# Mutations in a nanobody designed against a PaaI family thioesterase

This site asks a binder to cover exposed β-strands and their connecting loops, where nonpolar side chains lie among many glutamates and a few arginines. Burying those charges costs hydration, which well-placed polar partners must repay. The target is a PaaI family thioesterase from Bacillota, and the binder is a nanobody (VHH). All structures and binding outcomes here are computed, not measured.

Target sequence: MEISRELFDRLVDLRRTTNRFMIEAGIEITEAEEGTATTKLVTSEQKHQNPQGVVQGGVLMTMADAAMATALVSFNDAVATVDMNYHFLGAVHSGDTVICRATIIKAGRKVVVTEAMLYVEERLIGRATATFLRSGRKMIEE

Starting nanobody: QVQLVESGGGLVQVGGSLRLSCVVSGSSFEYYTFGWYRQAPGKRREMVADITPSGYTRYAGSVKGRFTISRDNAKKTSYLQMNNVKPEDTGVYYCRLFGARTYWGQGTQVTVSS

Predicted starting complex, target first:
């Protein structure tokens, strides 16, 4: 890892504390290492249920985007999501805990490609890929 | 109950080769990422390589071109082929499973001698 552990931890904490949409949805960053990250969501009827009585798909996409963006914090680089492809592989019901594991699969100077897998217990309920554009602007100046 | 058993560690001469294995027991790990990490004396644990369920591989710069990670899902096993080893490759090597849960092995010692 090119950056210090101290800077890495600050970058993770910055994401954990300043992404207001993630926080309001109840999505938590629970694990981060160089090139990987985990988000967790305990789902509820009040916050996440769609009209059919299952968890709203957009919330799952949000936690995947958050995990994939967190996976690349070691670059200390502001990023923007260019695209995301998400496959809904299983239903999620209120009360389920969803775990999302993200990994960088290719990192270039400007473009980073990631993938994420989403689980309820051991059941794969979703998978995603996303492309991020690195801005060249540091998230934290030292 | 999930267990990760690393094997293949030991003493290897500079420039030599060594193959580490991580065998997983328990339920299916088809959708887990295997990772190899190492900790050298006096240093923090660092990522060495990982391989996603889709087969994408990633390597630390210090091992790129010398180490190869692979997986055999039928055998629930990941391999780390270490070629042209250097003294700085000395350390405890840990297998990680990264999926619905995160699991770590107990580690296997690799010592590179001249």
């Amino acid at each position: 890892m090119e950056i210090s552990r101290e800077l890495f931890d600050r970058l993770v904490d910055l994401r954990r504390t300043t992404n207001r949409f993630m926080i309001e949805a109840g999505i938590e960053i629970t694990e981060a290492e160089e090139g990987t990250a985990t988000t967790k969501l305990v789902t509820s009827e009040q916050k996440h249920q769609n009209p059919q009585g299952v968890v709203q798909g957009g919330v799952l996409m949000t936690m995947a985007d958050a995990a994939m963006a967190t996976a690349l914090v070691s670059f200390n680089d502001a990023v923007a999501t260019v695209d995301m492809n998400y496959h809904f592989l299983g239903a999620v019901h209120s009360g389920d805990t969803v775990i999302c594991r993200a990994t960088i699969i290719k990192a270039g100077r400007k473009v980073v490609v990631t993938e994420a897998m989403l689980y309820v217990e051991e059941r794969l309920i979703g998978r995603a890929t996303a492309t991020f554009l690195r801005s060249g602007r540091k998230m934290i100046e030292e | 109950q999930v267990q990760l058993v690393e094997s293949g560690g030991g003493l290897v001469q500079v420039g030599g080769s060594l193959r580490l294995s991580c065998v997983v027991s328990g339920s299916s790990f088809e959708y887990y990422t295997f990772g190899w990490y190492r900790q050298a004396p006096g240093k923090r644990r660092e990522m060495v390589a990982d391989i996603t369920p889709s087969g994408y591989t990633r390597y630390a710069g210090s091992v790129k071109g010398r180490f190869t990670i692979s997986r055999d899902n039928a055998k629930k096993t990941s391999y780390l082929q270490m070629n042209n080893v250097k003294p700085e490759d000395t350390g405890v090597y840990y297998c990680r499973l990264f999926g619905a849960r995160t699991y770590w092995g107990q580690g296997t010692q690799v010592t590179v001698s001249s």

Numbering is sequential along each chain, not by an antibody scheme. Mutations always refer to the binder. Each design is built on and compared with the parent sequence, the best one so far.

Design 1. Y31D+T102K, placed in the starting sequence, is predicted to shift binding very unfavorably. In the parent, CDR1 residue Y31 lies against target L124 and bonds through its backbone to target Y119, while CDR3 residue T102 hydrogen-bonds to target E31 and R101. The variant cannot be placed reliably, and the two mutations cannot be separated here.

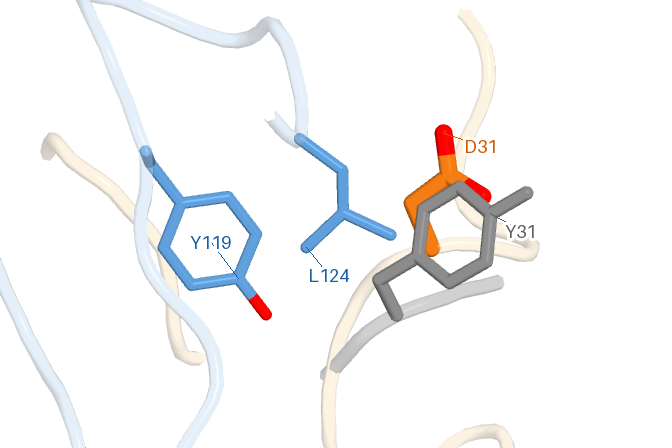
Y31D beside target Y119 and L124, with the old side chain in gray, the new one in orange and target residues in blue. In every panel, a dashed line is a polar contact in that particular model; a bond that most other predictions lack is treated as absent in the text.

Design 2. If G99M is engineered into the binder, the target is expected to find it a far looser partner. G99 in CDR3 makes a backbone hydrogen bond to target R101, and with methionine no dependable complex emerges. A side chain here probably disturbs the close approach that glycine permits.

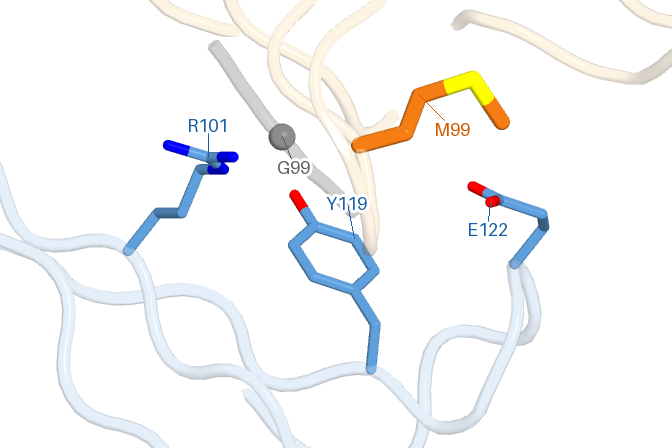
G99M with target R101, Y119 and E122.

Design 3. The predicted consequence of D50E is weakened binding. D50 in CDR2 only grazes target T36 and T103. The longer glutamate also brushes target E34 and G35, and binder Y31 gains contact with target M117. Extending a negative charge toward E34 may be the cost.

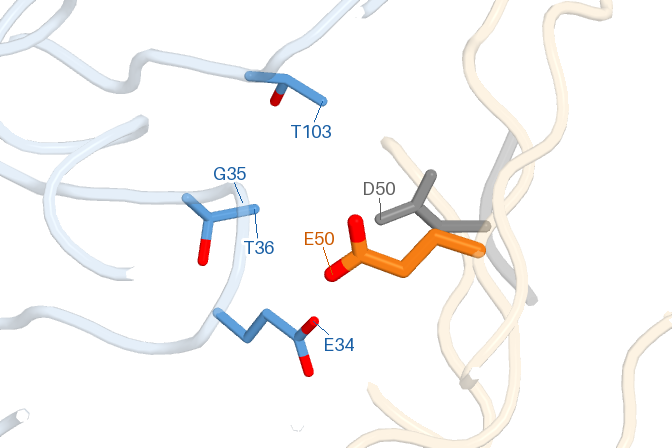
D50E with target E34, G35, T36 and T103.

Design 4. S54H+Y56L appears detrimental to predicted binding. In CDR2, S54 hydrogen-bonds to target E115 and R127, whereas histidine only skims them and M117. L56 retains the tyrosine's contact with target I105. Binder Y31 gains packing against target Y119, and binder A100 a backbone bond to target R101. Losing the serine's bonds is a plausible cause, although neither mutation is isolated.

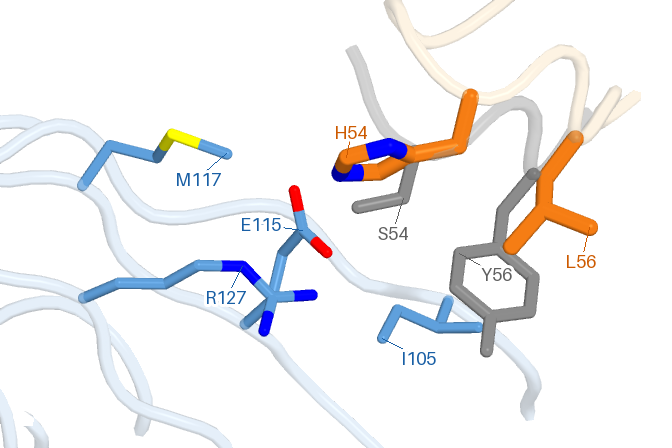
S54H+Y56L with target I105, E115, M117 and R127.

Design 5. In the Y56F+R58K variant, modelled recognition of the target is far poorer than in the parent sequence. Y56 rests on target I105, and R58, also in CDR2, covers target G35 and I104 and bonds to the backbone of E34. The mutations remove a hydroxyl and a broad guanidinium group, but without a credible model of the complex, either could be responsible.

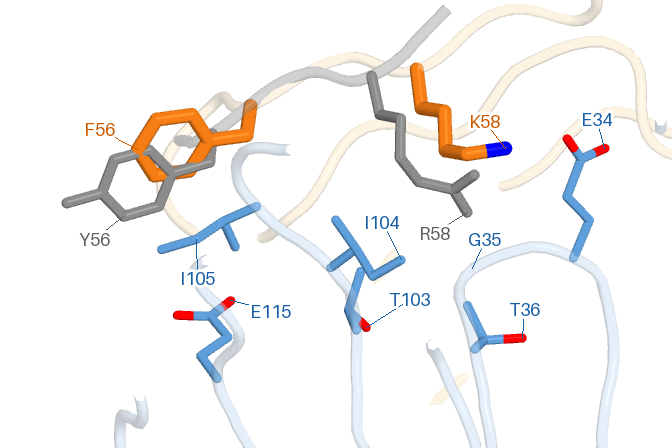
Y56F+R58K with target E34, G35, I104 and I105.

Design 6. For F98H+G99Y, the prediction in short is much worse binding. F98 in CDR3 lies against target T36 and R101, next to the backbone bond from G99. No trustworthy pose results. Histidine offers less nonpolar surface, but design 2 suggests that replacing the glycine could suffice.

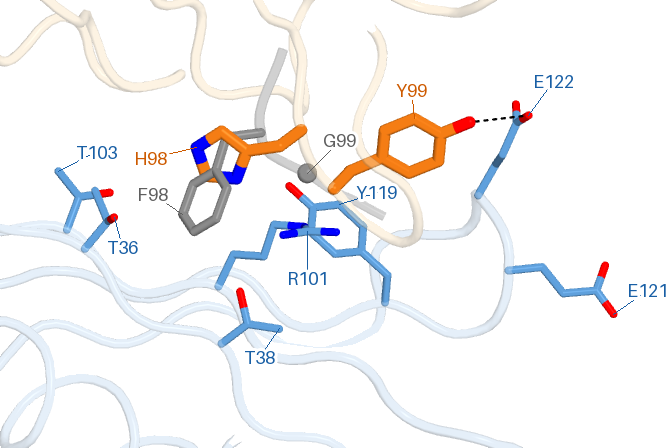
F98H+G99Y with target T36, R101, Y119 and E122.

Design 7. T102P, placed in the parent sequence, shifts predicted binding very unfavorably. Proline has neither a hydroxyl nor a backbone NH, and it restricts the loop. The variant has no reliable placement, probably because it cannot reproduce the threonine's bonds to target E31 and R101.

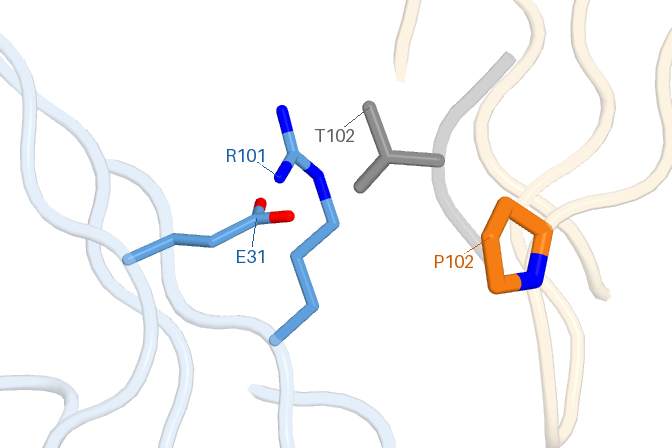
T102P with target E31 and R101.

Design 8. With P53A engineered in, the target is expected to find the binder a tighter partner. P53 in CDR2 touches target M117, while alanine makes no persistent contact. Elsewhere, binder A100 gains a backbone bond to target R101. Releasing the proline's constraint may let the binder settle better, but the local contacts do not explain the gain. This design becomes the parent sequence.

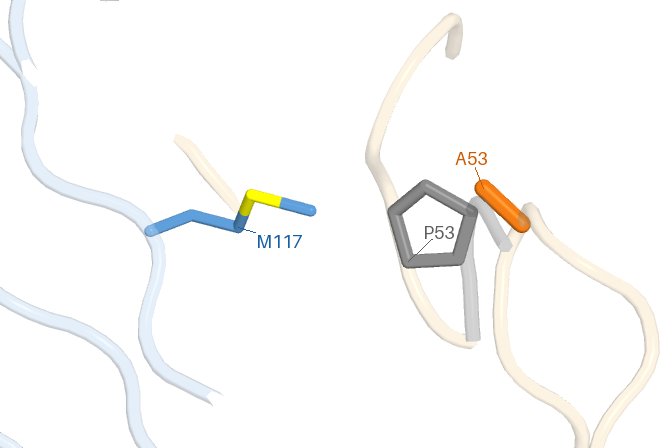
P53A with target M117.

Design 9. The computed consequence of T52I+T102P is greatly weakened binding. In this parent, T52 in CDR2 lightly touches target T103 and E115, and T102 still bonds to target E31 and R101. The variant yields no dependable complex. Since T102P alone had that effect, little can be inferred about isoleucine.

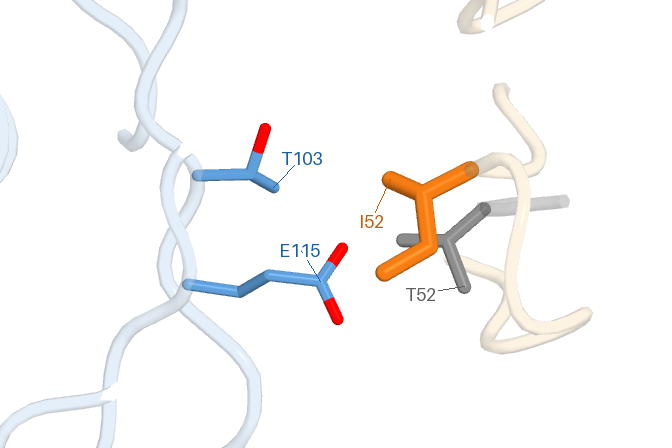
T52I with target T103 and E115.

Design 10. A100G+R101Y appears detrimental to computed binding. In CDR3, A100 sits against target Y119 and E122 and bonds through its backbone to target R101, but glycine makes only glancing contacts. Binder R101 forms a salt bridge with target E122, which tyrosine replaces with packing against E121 and E122. The pose shifts: binder Y32 and T52 gain hydrogen bonds, while framework R44 and R45 lose salt bridges to target D9 and E33. The new contacts apparently do not repay these losses.

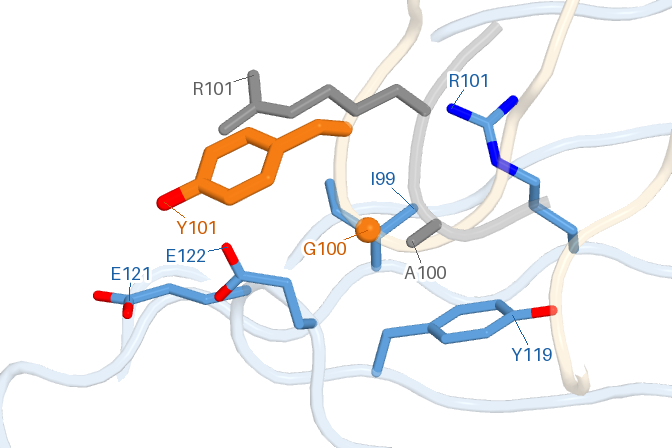
A100G+R101Y with target R101, Y119, E121 and E122.

Design 11. In the Y31D+Y56H variant, predicted recognition is improved over the parent sequence. D31 gives up the tyrosine's backbone bond and its contact with target L124, instead touching target Y119 and bonding to it through the side chain. H56 remains against target I105. A carboxylate suits a tyrosine hydroxyl, but neither mutation can be credited alone. The result also points to T102K as the liability in design 1, although the backgrounds differ. Both mutations join P53A in the parent sequence.

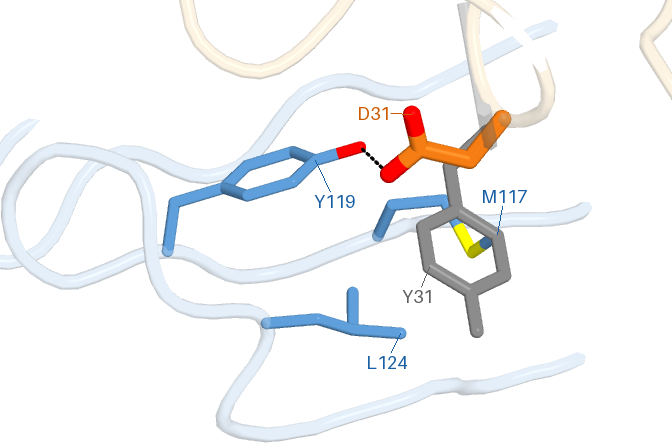
Y31D with target M117, Y119 and L124.

Design 12. For R96K+R101A, the forecast is much worse binding. CDR3 residue 96 trades a hydrogen bond to target T36 for a salt bridge with target E31. Alanine at binder position 101 loses the salt bridge to target E122, and binder R45 loses its own to target E33. One new ion pair seemingly cannot offset the loss of two and a hydrogen bond.

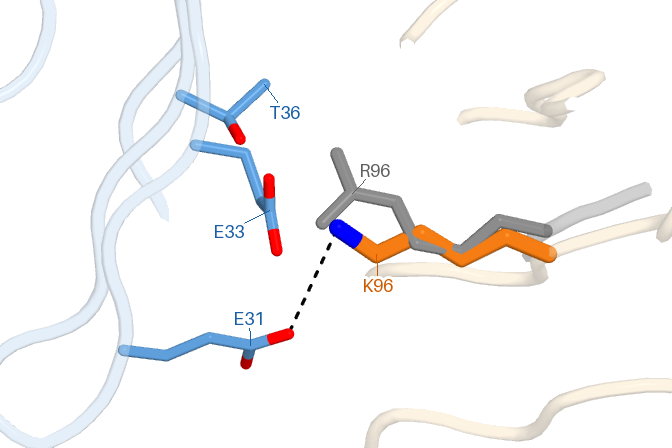
R96K with target E31, E33 and T36.

Design 13. D31E+G99R, placed in the parent sequence, is predicted to shift binding very unfavorably. Binder E31 loses the aspartate's hold on target Y119. R99 keeps the backbone bond to target R101 and adds contact with Y119 and two bonds to E122, one a salt bridge. However, the pose moves, and despite other gains, binder R45, R58 and R96 lose their links to target E33, I104 and T36, respectively. A side chain at position 99 may be accommodated only by displacing the binder.

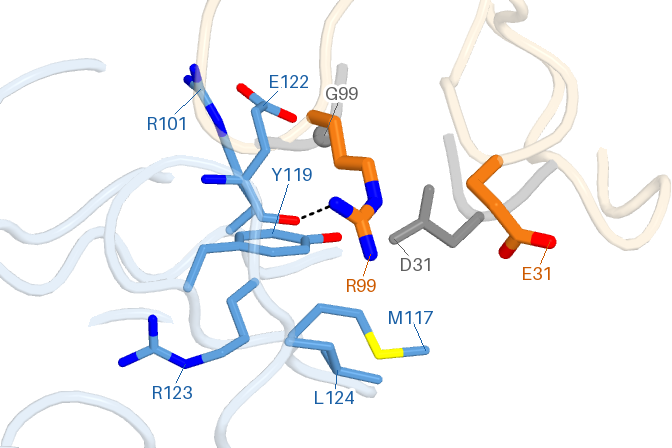
D31E+G99R with target R101, Y119, E122 and L124.

Design 14. If T52E+R96E is introduced, the target is expected to find the binder a far looser partner. T52 lies near target E115, and R96 bonds to target T36, near E31 and E33. The variant cannot be positioned with confidence. Repulsion is a reasonable inference, since both new carboxylates would face acidic surroundings.

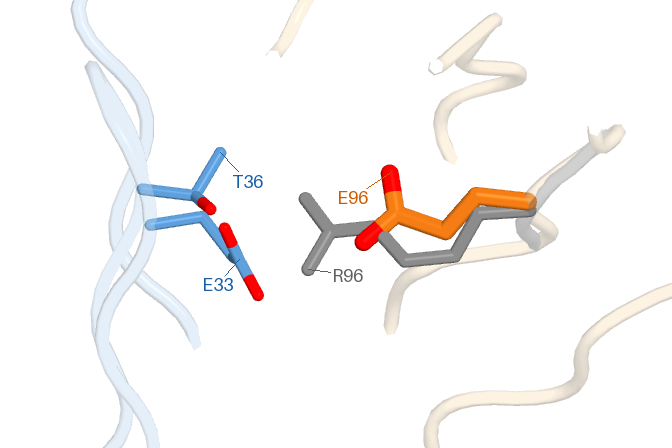
R96E, laid onto the parent's pose, with target E33 and T36.

Design 15. The predicted consequence of D50L+F98W is strengthened binding. L50, like aspartate, only grazes target T36 and T103, but carries no charge. W98 keeps the contacts with target T36 and R101, extends to A37 and hydrogen-bonds to target E31, as an indole NH can. Binder D31 switches to a backbone bond with target Y119 and meets L124, and binder Y32 bonds to target E122. The binder's R45 salt bridge and R58 bond to target E34 are lost. Both mutations may contribute, and both are kept.

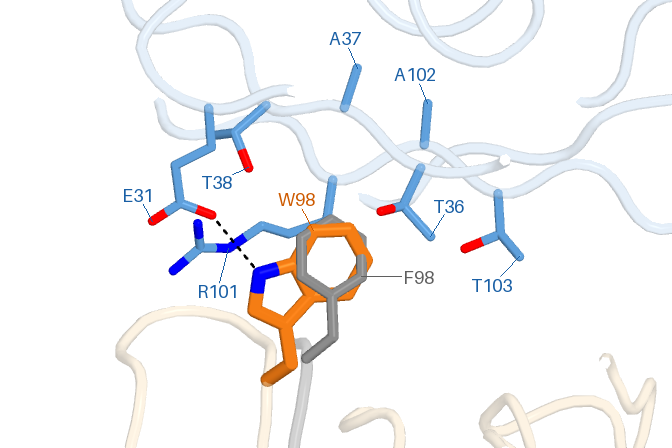
F98W with target E31, T36, A37 and R101.

Design 15 is the best overall. It carries Y31D+D50L+P53A+Y56H+F98W, has a confidently modelled interface and is predicted to bind far better than the starting nanobody.

Final sequence: QVQLVESGGGLVQVGGSLRLSCVVSGSSFEDYTFGWYRQAPGKRREMVALITASGHTRYAGSVKGRFTISRDNAKKTSYLQMNNVKPEDTGVYYCRLWGARTYWGQGTQVTVSS

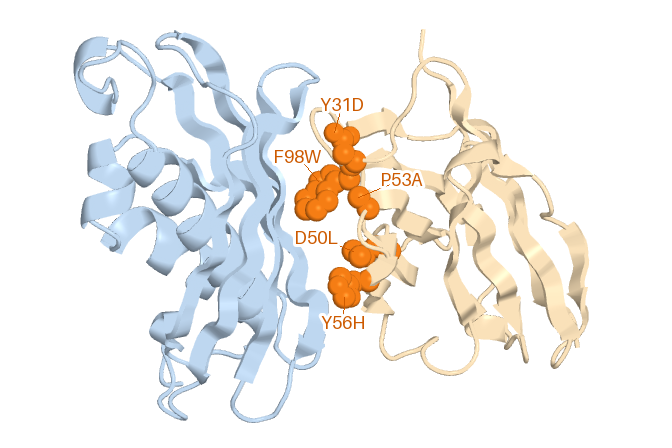
The final complex, with the target in pale blue, the binder in pale orange and side chains that differ from the start as orange spheres.

The predictions favor an interface centered on CDR3: a large aromatic hydrogen-bond donor at 98 for target E31, T36 and R101, glycine at 99, and threonine at 102 bonding to target R101. Alanine at 100 and arginine at 101 serve the region around target Y119 and E122, and arginine is best retained at 96. In CDR2, they favor small hydroxyl residues at 52 and 54 for target E115, alanine over proline at 53, histidine at 56 against target I105, and arginine at 58 across target G35 and I104. Aspartate at 31 and leucine at 50 belong to the preferred combination, though, like most of these choices, they are never tested alone. The predictions disfavor bulky side chains at 99, proline at 102 and added glutamates facing the target's acidic residues, and new salt bridges do not help when the surrounding contacts are lost.